Designing a minibinder against bacterial ribosomal protein uS4

The target is bacterial small ribosomal subunit protein uS4.

Target sequence: MSEYGAQLREKQKLKRAYGLLEKQFRRYYEEASHAHGVTGEILLQLLERRLDNVIYRLGFAVTRRQARNFIAHRHVLVNGERVDIPSYRLNVGDKVEIREKFRTSTFVADNIRLSQSLQGVPSWLSADYTNFGGDVTALPERHHIDLPVKEQVIVELYSK

Starting binder: MKAEEIVELMKKGKLAKLKAKDKDGEEATILIQFTKNKIVKLNFAEADSDYSKGFVAKLENLKELLERAIEEAKNYSPEFVEVLKELLKLVQ

A model of the two together, with the target as the first chain:
């Protein structure tokens, strides 16, 4: 297998995980490459901080695609306001929640139960299922991201 | 949306949402939000909503945040640049 072929496959794994096309994925790489720190780690942090990913990680949706649909249909509030942008970037101290009129949906309650039976909420987030919300309590670290991807290989692909 | 309307939304703790066409004719979005902890968040979102770049600062540093946002807005639309410059004048 060629070095380029291996690098490309690693990139495609990460893109598929977050559901991104090349144009948007490259924008995240470019931003990470100009930031202070280790580019691969920053890239993963930027992807994890997407609103659709956080809704998924909190368990309100069972897939990131479902989370994007919730957000696009204005089911989600960020800091008390409706946000319909799946890529909306969350910061430490932000609060997300399901809009009150959609909290009685058995669909959301079923997702929470299923998510809790499959995996817990990562420690950089804090869920509040009583109020159908959650808080960003820290920035995500590599160990919070259980994805079998060698992000450094992707960085090498773009840096050539 | 005019800068005065943005100020009124921010005073009410509401989200301001601005749309303009970028150089490719695609609709880009700015979201500006005042949070209860005196934090201002500003996000640029591309048309498909699959990439956003965010700026965050304490409210006391709003001027500096807007200056950085104006530089970023040049990558999107002259309309965004103009509205953010007017907003900067109103908050000084």

All structures and outcomes here are computed, and none rests on a binding measurement.

1. Problem: What is the expected affinity change for the binder's K17Q, S49A variant? Solution: None to speak of, so the starting binder remains the working design. On the first strand, neutral Q17 gives up the salt bridge to target D84 and only grazes target R82. In a loop, A49 still rests against target I85 and hydrogen-bonds to target S87 through its backbone, suggesting that the serine hydroxyl is dispensable.

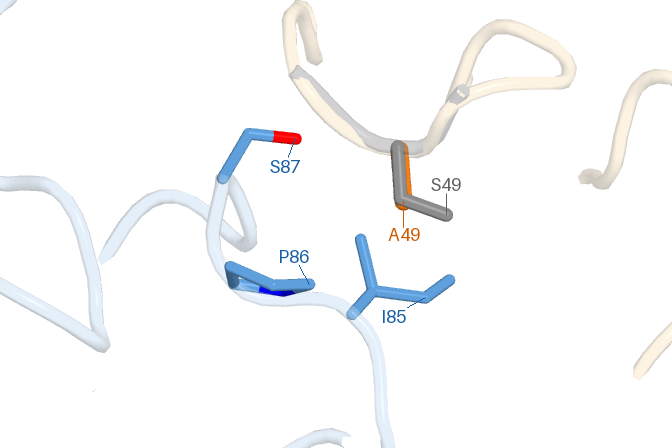
S49A beside target I85, P86 and S87, with the old side chain gray, the new one orange and target residues blue. In every panel, a dashed line is a polar contact in that particular model; some don't hold up in repeat predictions, and the text doesn't count them.

2. Problem: Is there any binding benefit from Y51K? Solution: None; it is a large predicted liability. This loop tyrosine lies against target Q24, R27 and Y28 and hydrogen-bonds to target E31 and S87. With lysine, the binder cannot be placed reliably. A flexible, charged chain probably cannot substitute for the broad ring.

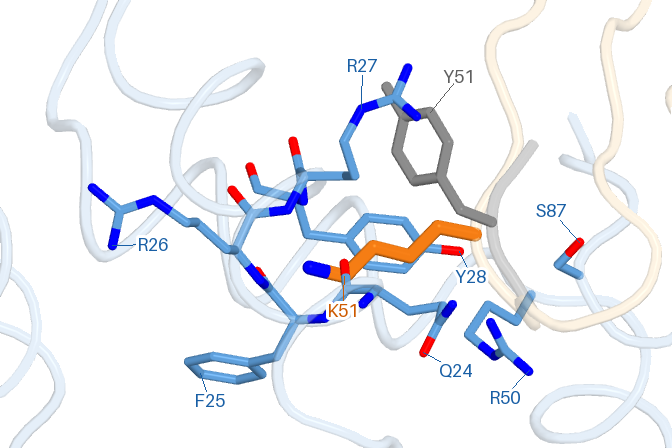
Y51K overlaid on the earlier pose, near target Q24, R27, Y28 and S87.

3. Problem: What is the expected binding outcome of N43Q? Solution: Probably improved binding, and this variant becomes the working design. On the third strand, N43 touches target Y88 and hydrogen-bonds to the backbone of target R89. Glutamine does both and also packs against R89. Its extra methylene plausibly supplies useful reach, although binder D48 loses contact with target Q24.

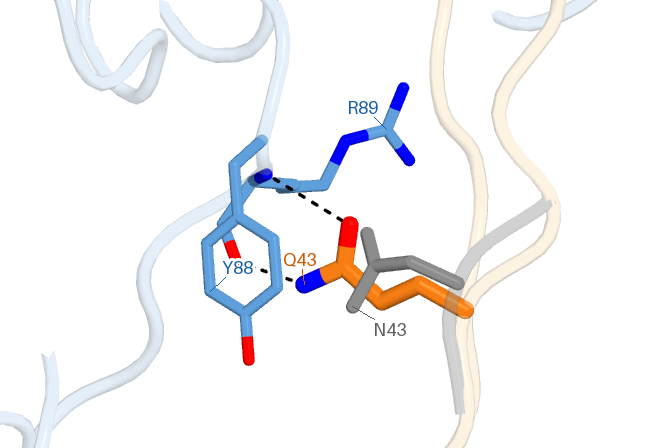
N43Q beside target Y88 and R89.

4. Problem: Do K17H and L31D strengthen the binder's hold on the target? Solution: No, predicted binding gets much weaker. H17 loses the salt bridge to target D84. On the second strand, L31 covers target I85 and Y88, which aspartate scarcely reaches. Putting a charge against this nonpolar patch is a likely cost, but the round does not separate the replacements.

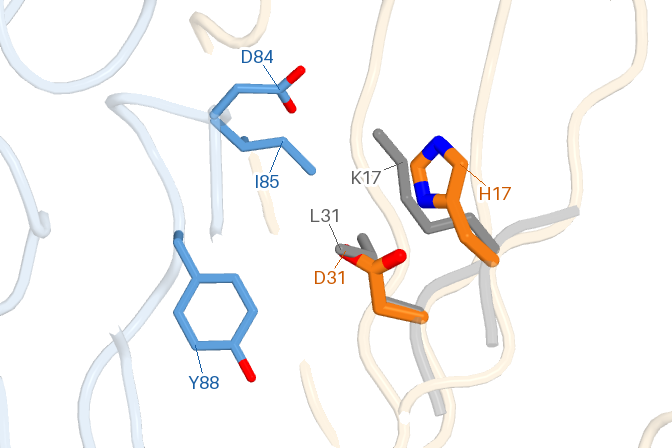
L31D and K17H with target D84, I85 and Y88.

5. Problem: What affinity change is expected from L31I with E46D? Solution: Essentially none, and neither is kept. Isoleucine preserves the nonpolar contact with target I85 and Y88. The shorter loop residue D46 trades a salt bridge with target R27 for a hydrogen bond with target Q24.

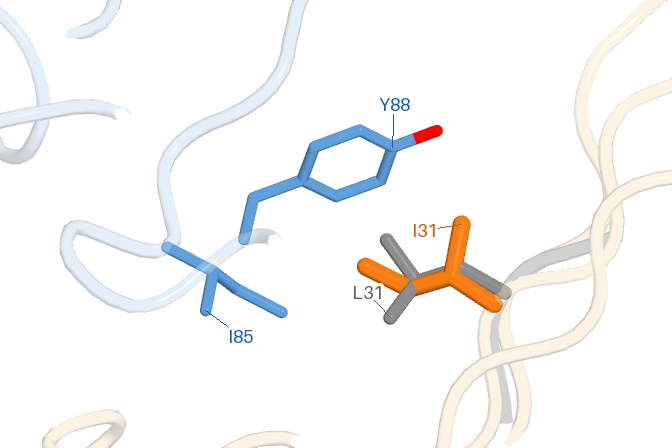
L31I beside target I85 and Y88.

6. Problem: Does Y51L bring any binding benefit? Solution: No, it is predicted to do great harm. Leucine has neither the flat ring that lies on target R27 and Y28 nor a hydroxyl for target E31, and no dependable binding geometry emerges. Being hydrophobic is apparently not enough here.

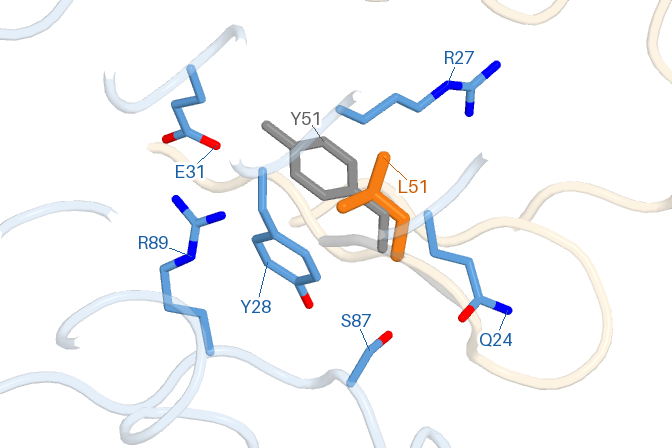
Y51L near target R27, Y28 and E31.

7. Problem: What is the expected binding outcome of K14R with Y51M? Solution: Probably greatly diminished binding. In a loop, R14 forms a salt bridge with target E81, which lysine only brushed. M51, however, retains just the backbone hydrogen bond to target S87. Given rounds 2 and 6, losing the tyrosine is the likelier cause.

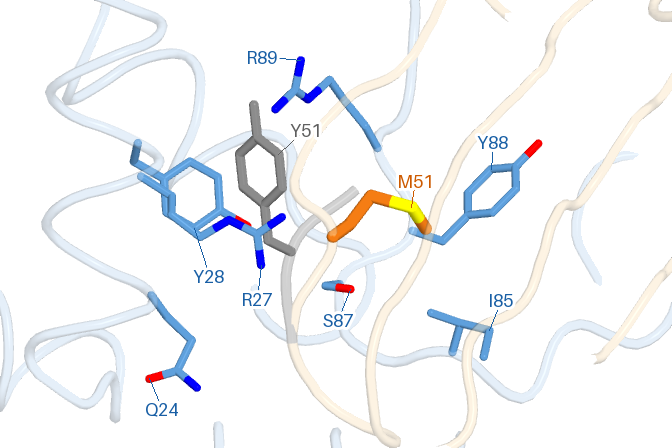
Y51M near target R27, Y28 and S87.

8. Problem: Does S49G tighten the binder's grip? Solution: No, predicted binding stays roughly where it was, and serine remains. In the working design's model, S49 only skims target K23 and Q24, while G49 makes the backbone hydrogen bonds to target S87 seen at the start. These bonds need no side chain, which may explain the tolerance.

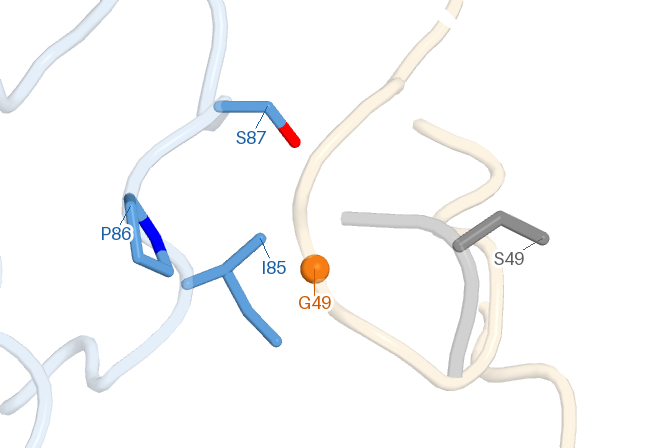
S49G near target I85, P86 and S87, with the old binder overlaid on the new pose.

9. Problem: What is the expected affinity change for the L31F, Q43I variant? Solution: A decrease. F31 still packs against target I85 and Y88. I43 keeps touching Y88 but, lacking an amide, loses the hydrogen bond to target R89, along with the packing there. That is a plausible cause, though the bulkier F31 may contribute.

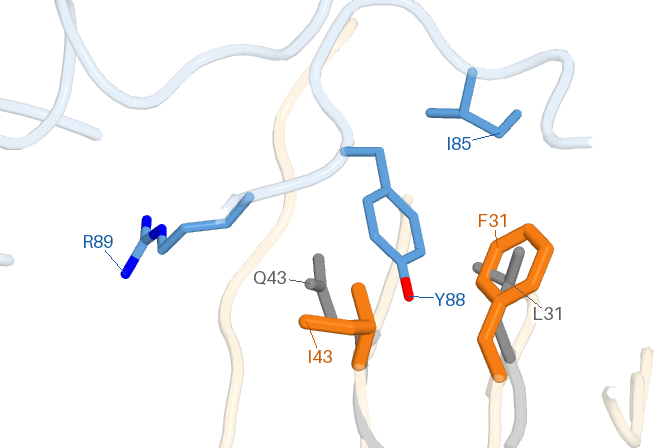
L31F and Q43I with target I85, Y88 and R89.

10. Problem: Is any binding benefit gained from K53E? Solution: None; the predicted penalty is severe. K53, on the fourth strand, lies against target E31, and the variant's placement on the target becomes uncertain. Reversing the charge probably creates repulsion between the glutamates.

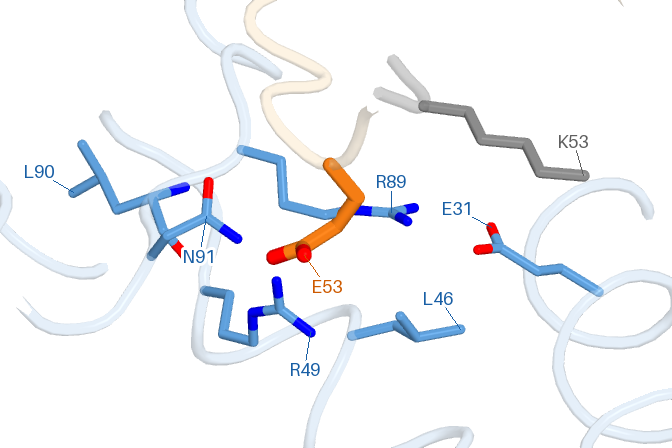
K53E overlaid on the earlier pose, near target E31, R49 and R89.

11. Problem: What binding outcome is expected from Y51D with Y76E? Solution: Probably far weaker binding. The modelled complex is too uncertain to assign contacts. Y76, in the second helix, only grazes target R27, whereas D51 removes the ring and brings a negative charge near target E31. Earlier rounds point toward position 51, without clearing Y76E.

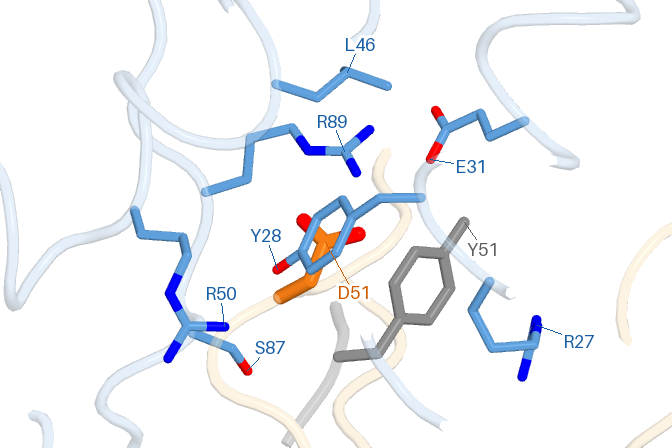
Y51D overlaid on the earlier pose, near target R27, Y28 and E31.

12. Problem: Do L15M and Q43N strengthen the binder's hold? Solution: No, binding is predicted to weaken. Loop residue M15 still touches target E81 and reaches target V83, but loses the backbone hydrogen bond to E81. N43 gives up the packing against target R89. This agrees with round 3, although L15M may share the blame.

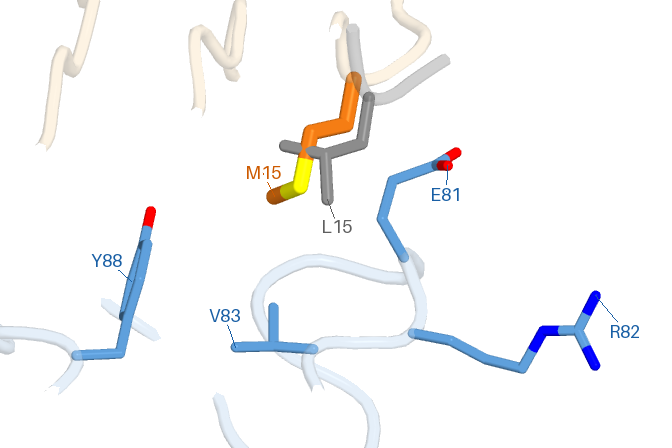
L15M near target E81, R82 and V83.

13. Problem: What is the expected affinity change for the K17R, E46D variant? Solution: An increase, and both replacements join Q43 in the working design. R17 keeps the salt bridge to target D84, and its branched guanidinium group can also reach the backbone of target R82, where a hydrogen bond appears. D46 retains the salt bridge to target R27, and binder D48 regains target Q24. Neither replacement is tested alone, so the credit stays with the pair.

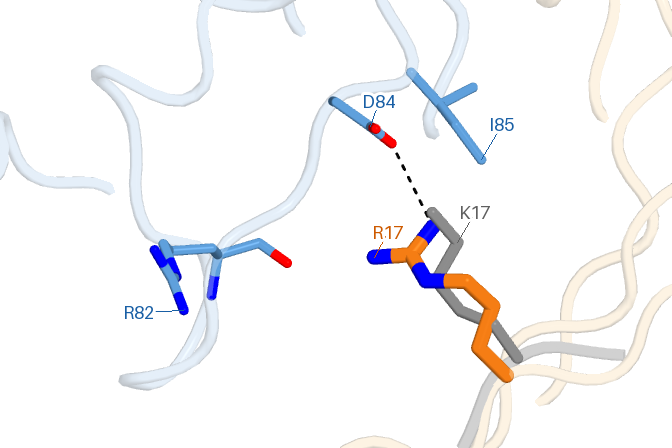
K17R beside target R82, D84 and I85.

14. Problem: Does N75E offer any binding benefit? Solution: No, it is a predicted liability. Neither residue at this second-helix position makes lasting contact with the target. Binder D48 stops packing against target Q24, but the contacts give no clear explanation.

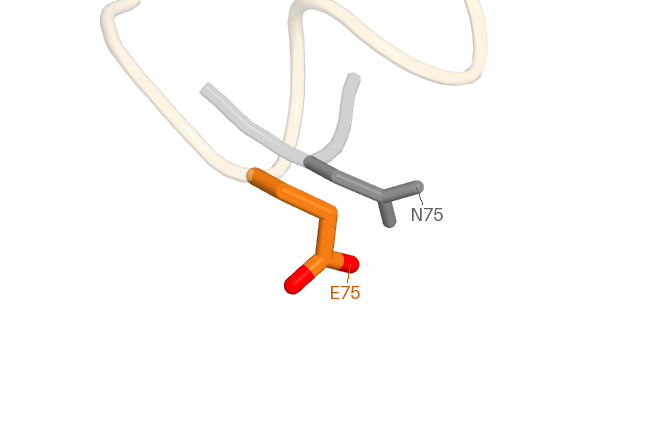
N75E, with no target residue close enough to be drawn.

15. Problem: What is the expected binding outcome of S49Y with F55M? Solution: Probably sharply diminished binding. Y49 keeps the contacts with target I85 and S87 and adds target D84 and P86, while binder R17 loses its bond to target R82. Position 55, on the fourth strand, has no stable target contact before or after. F55M might disturb the binder's own fold, but the contacts cannot establish that.

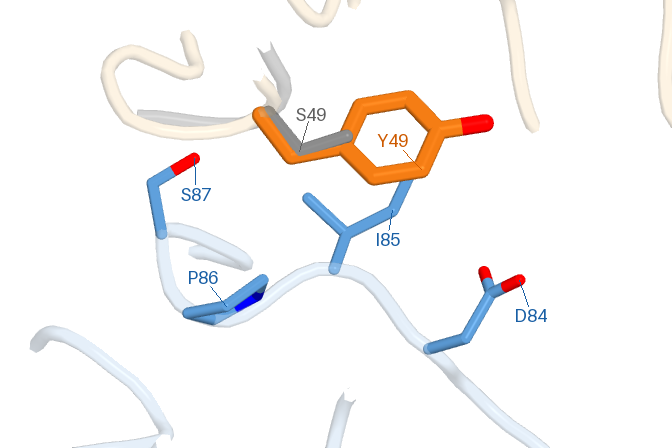
S49Y with target D84, I85, P86 and S87.

16. Problem: Do S49Y and N75E make the binder hold on more firmly? Solution: No, predicted binding stays about level, and the working design stands. Y49 again adds contact with target D84 as binder R17 loses target R82, and E75 remains away from the interface. Tyrosine can therefore be accommodated, casting suspicion on F55M in round 15. It may even offset the cost of N75E.

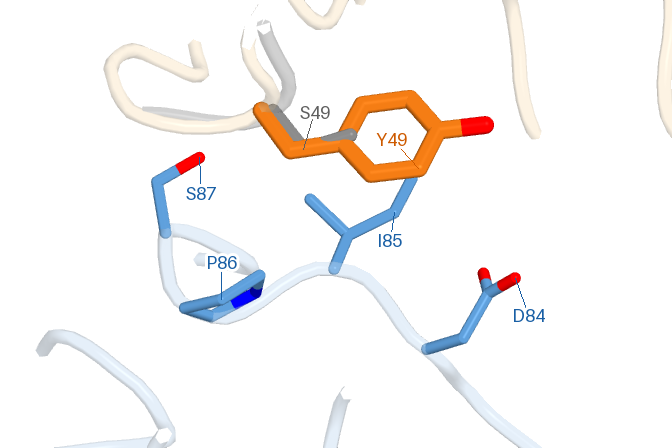
S49Y beside target D84, I85, P86 and S87.

17. Problem: What affinity change is expected from S52L? Solution: A large decrease. On the fourth strand, the S52 hydroxyl hydrogen-bonds to target S87. Leucine still touches S87 and keeps the backbone bond to target R89, but cannot replace the hydroxyl. Binder Y51 also loses its backbone bond to S87, suggesting that the added bulk displaces the neighboring loop.

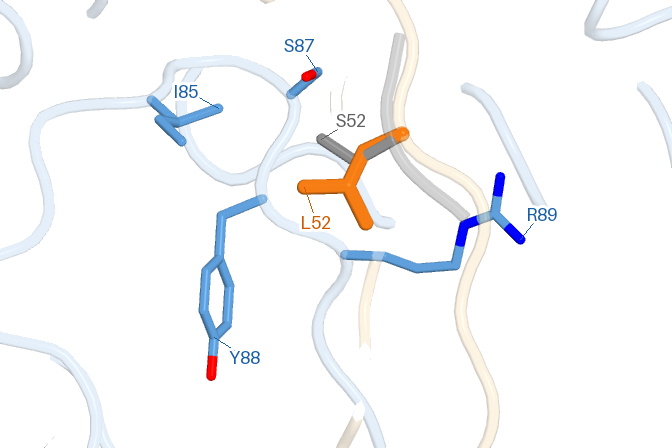
S52L near target S87, Y88 and R89.

The best design overall comes from round 13 and carries K17R, N43Q and E46D. It is predicted to bind far better than the starting binder, with a confidently modelled interface.

Final binder: MKAEEIVELMKKGKLARLKAKDKDGEEATILIQFTKNKIVKLQFADADSDYSKGFVAKLENLKELLERAIEEAKNYSPEFVEVLKELLKLVQ

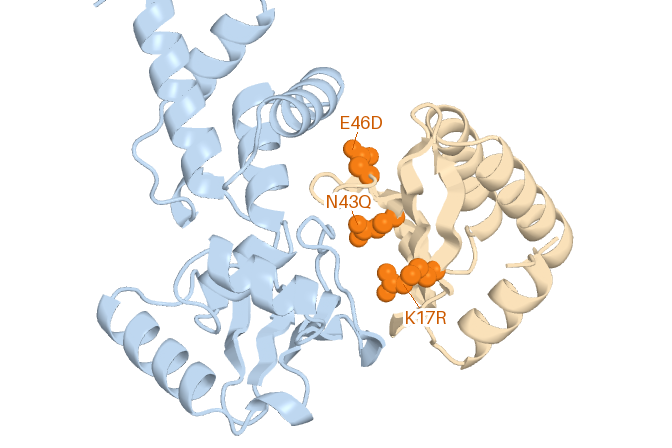
The whole final complex, with the target pale blue, the binder pale orange and side chains that differ from the start as orange spheres.

The predictions favor a binder that grips the target's loop from D84 to N91 and the helix bearing Q24, R27, Y28 and E31. At that helix, they favor tyrosine at binder position 51 and lysine at 53. Along the loop, they favor a small hydroxyl side chain at 52 for target S87, glutamine at 43 for target Y88 and R89, and leucine or isoleucine at 31 for target I85 and Y88. Position 49 works largely through its backbone and accepts varied sizes.

Complementary charges surround these contacts in the final model: binder R17 meets target D84, binder D46 meets target R27, binder D50 meets target R50 and R68, and binder K41 meets target D94. The last two binder positions are never varied, so their importance is untested.

The predictions argue most strongly against removing the ring at 51, placing an acid at 53 or putting leucine at 52. Evidence from paired replacements also discourages aspartate at 31 and isoleucine at 43. Positions 55 and 75 deserve caution too, since a residue that makes no steady target contact may still affect predicted binding.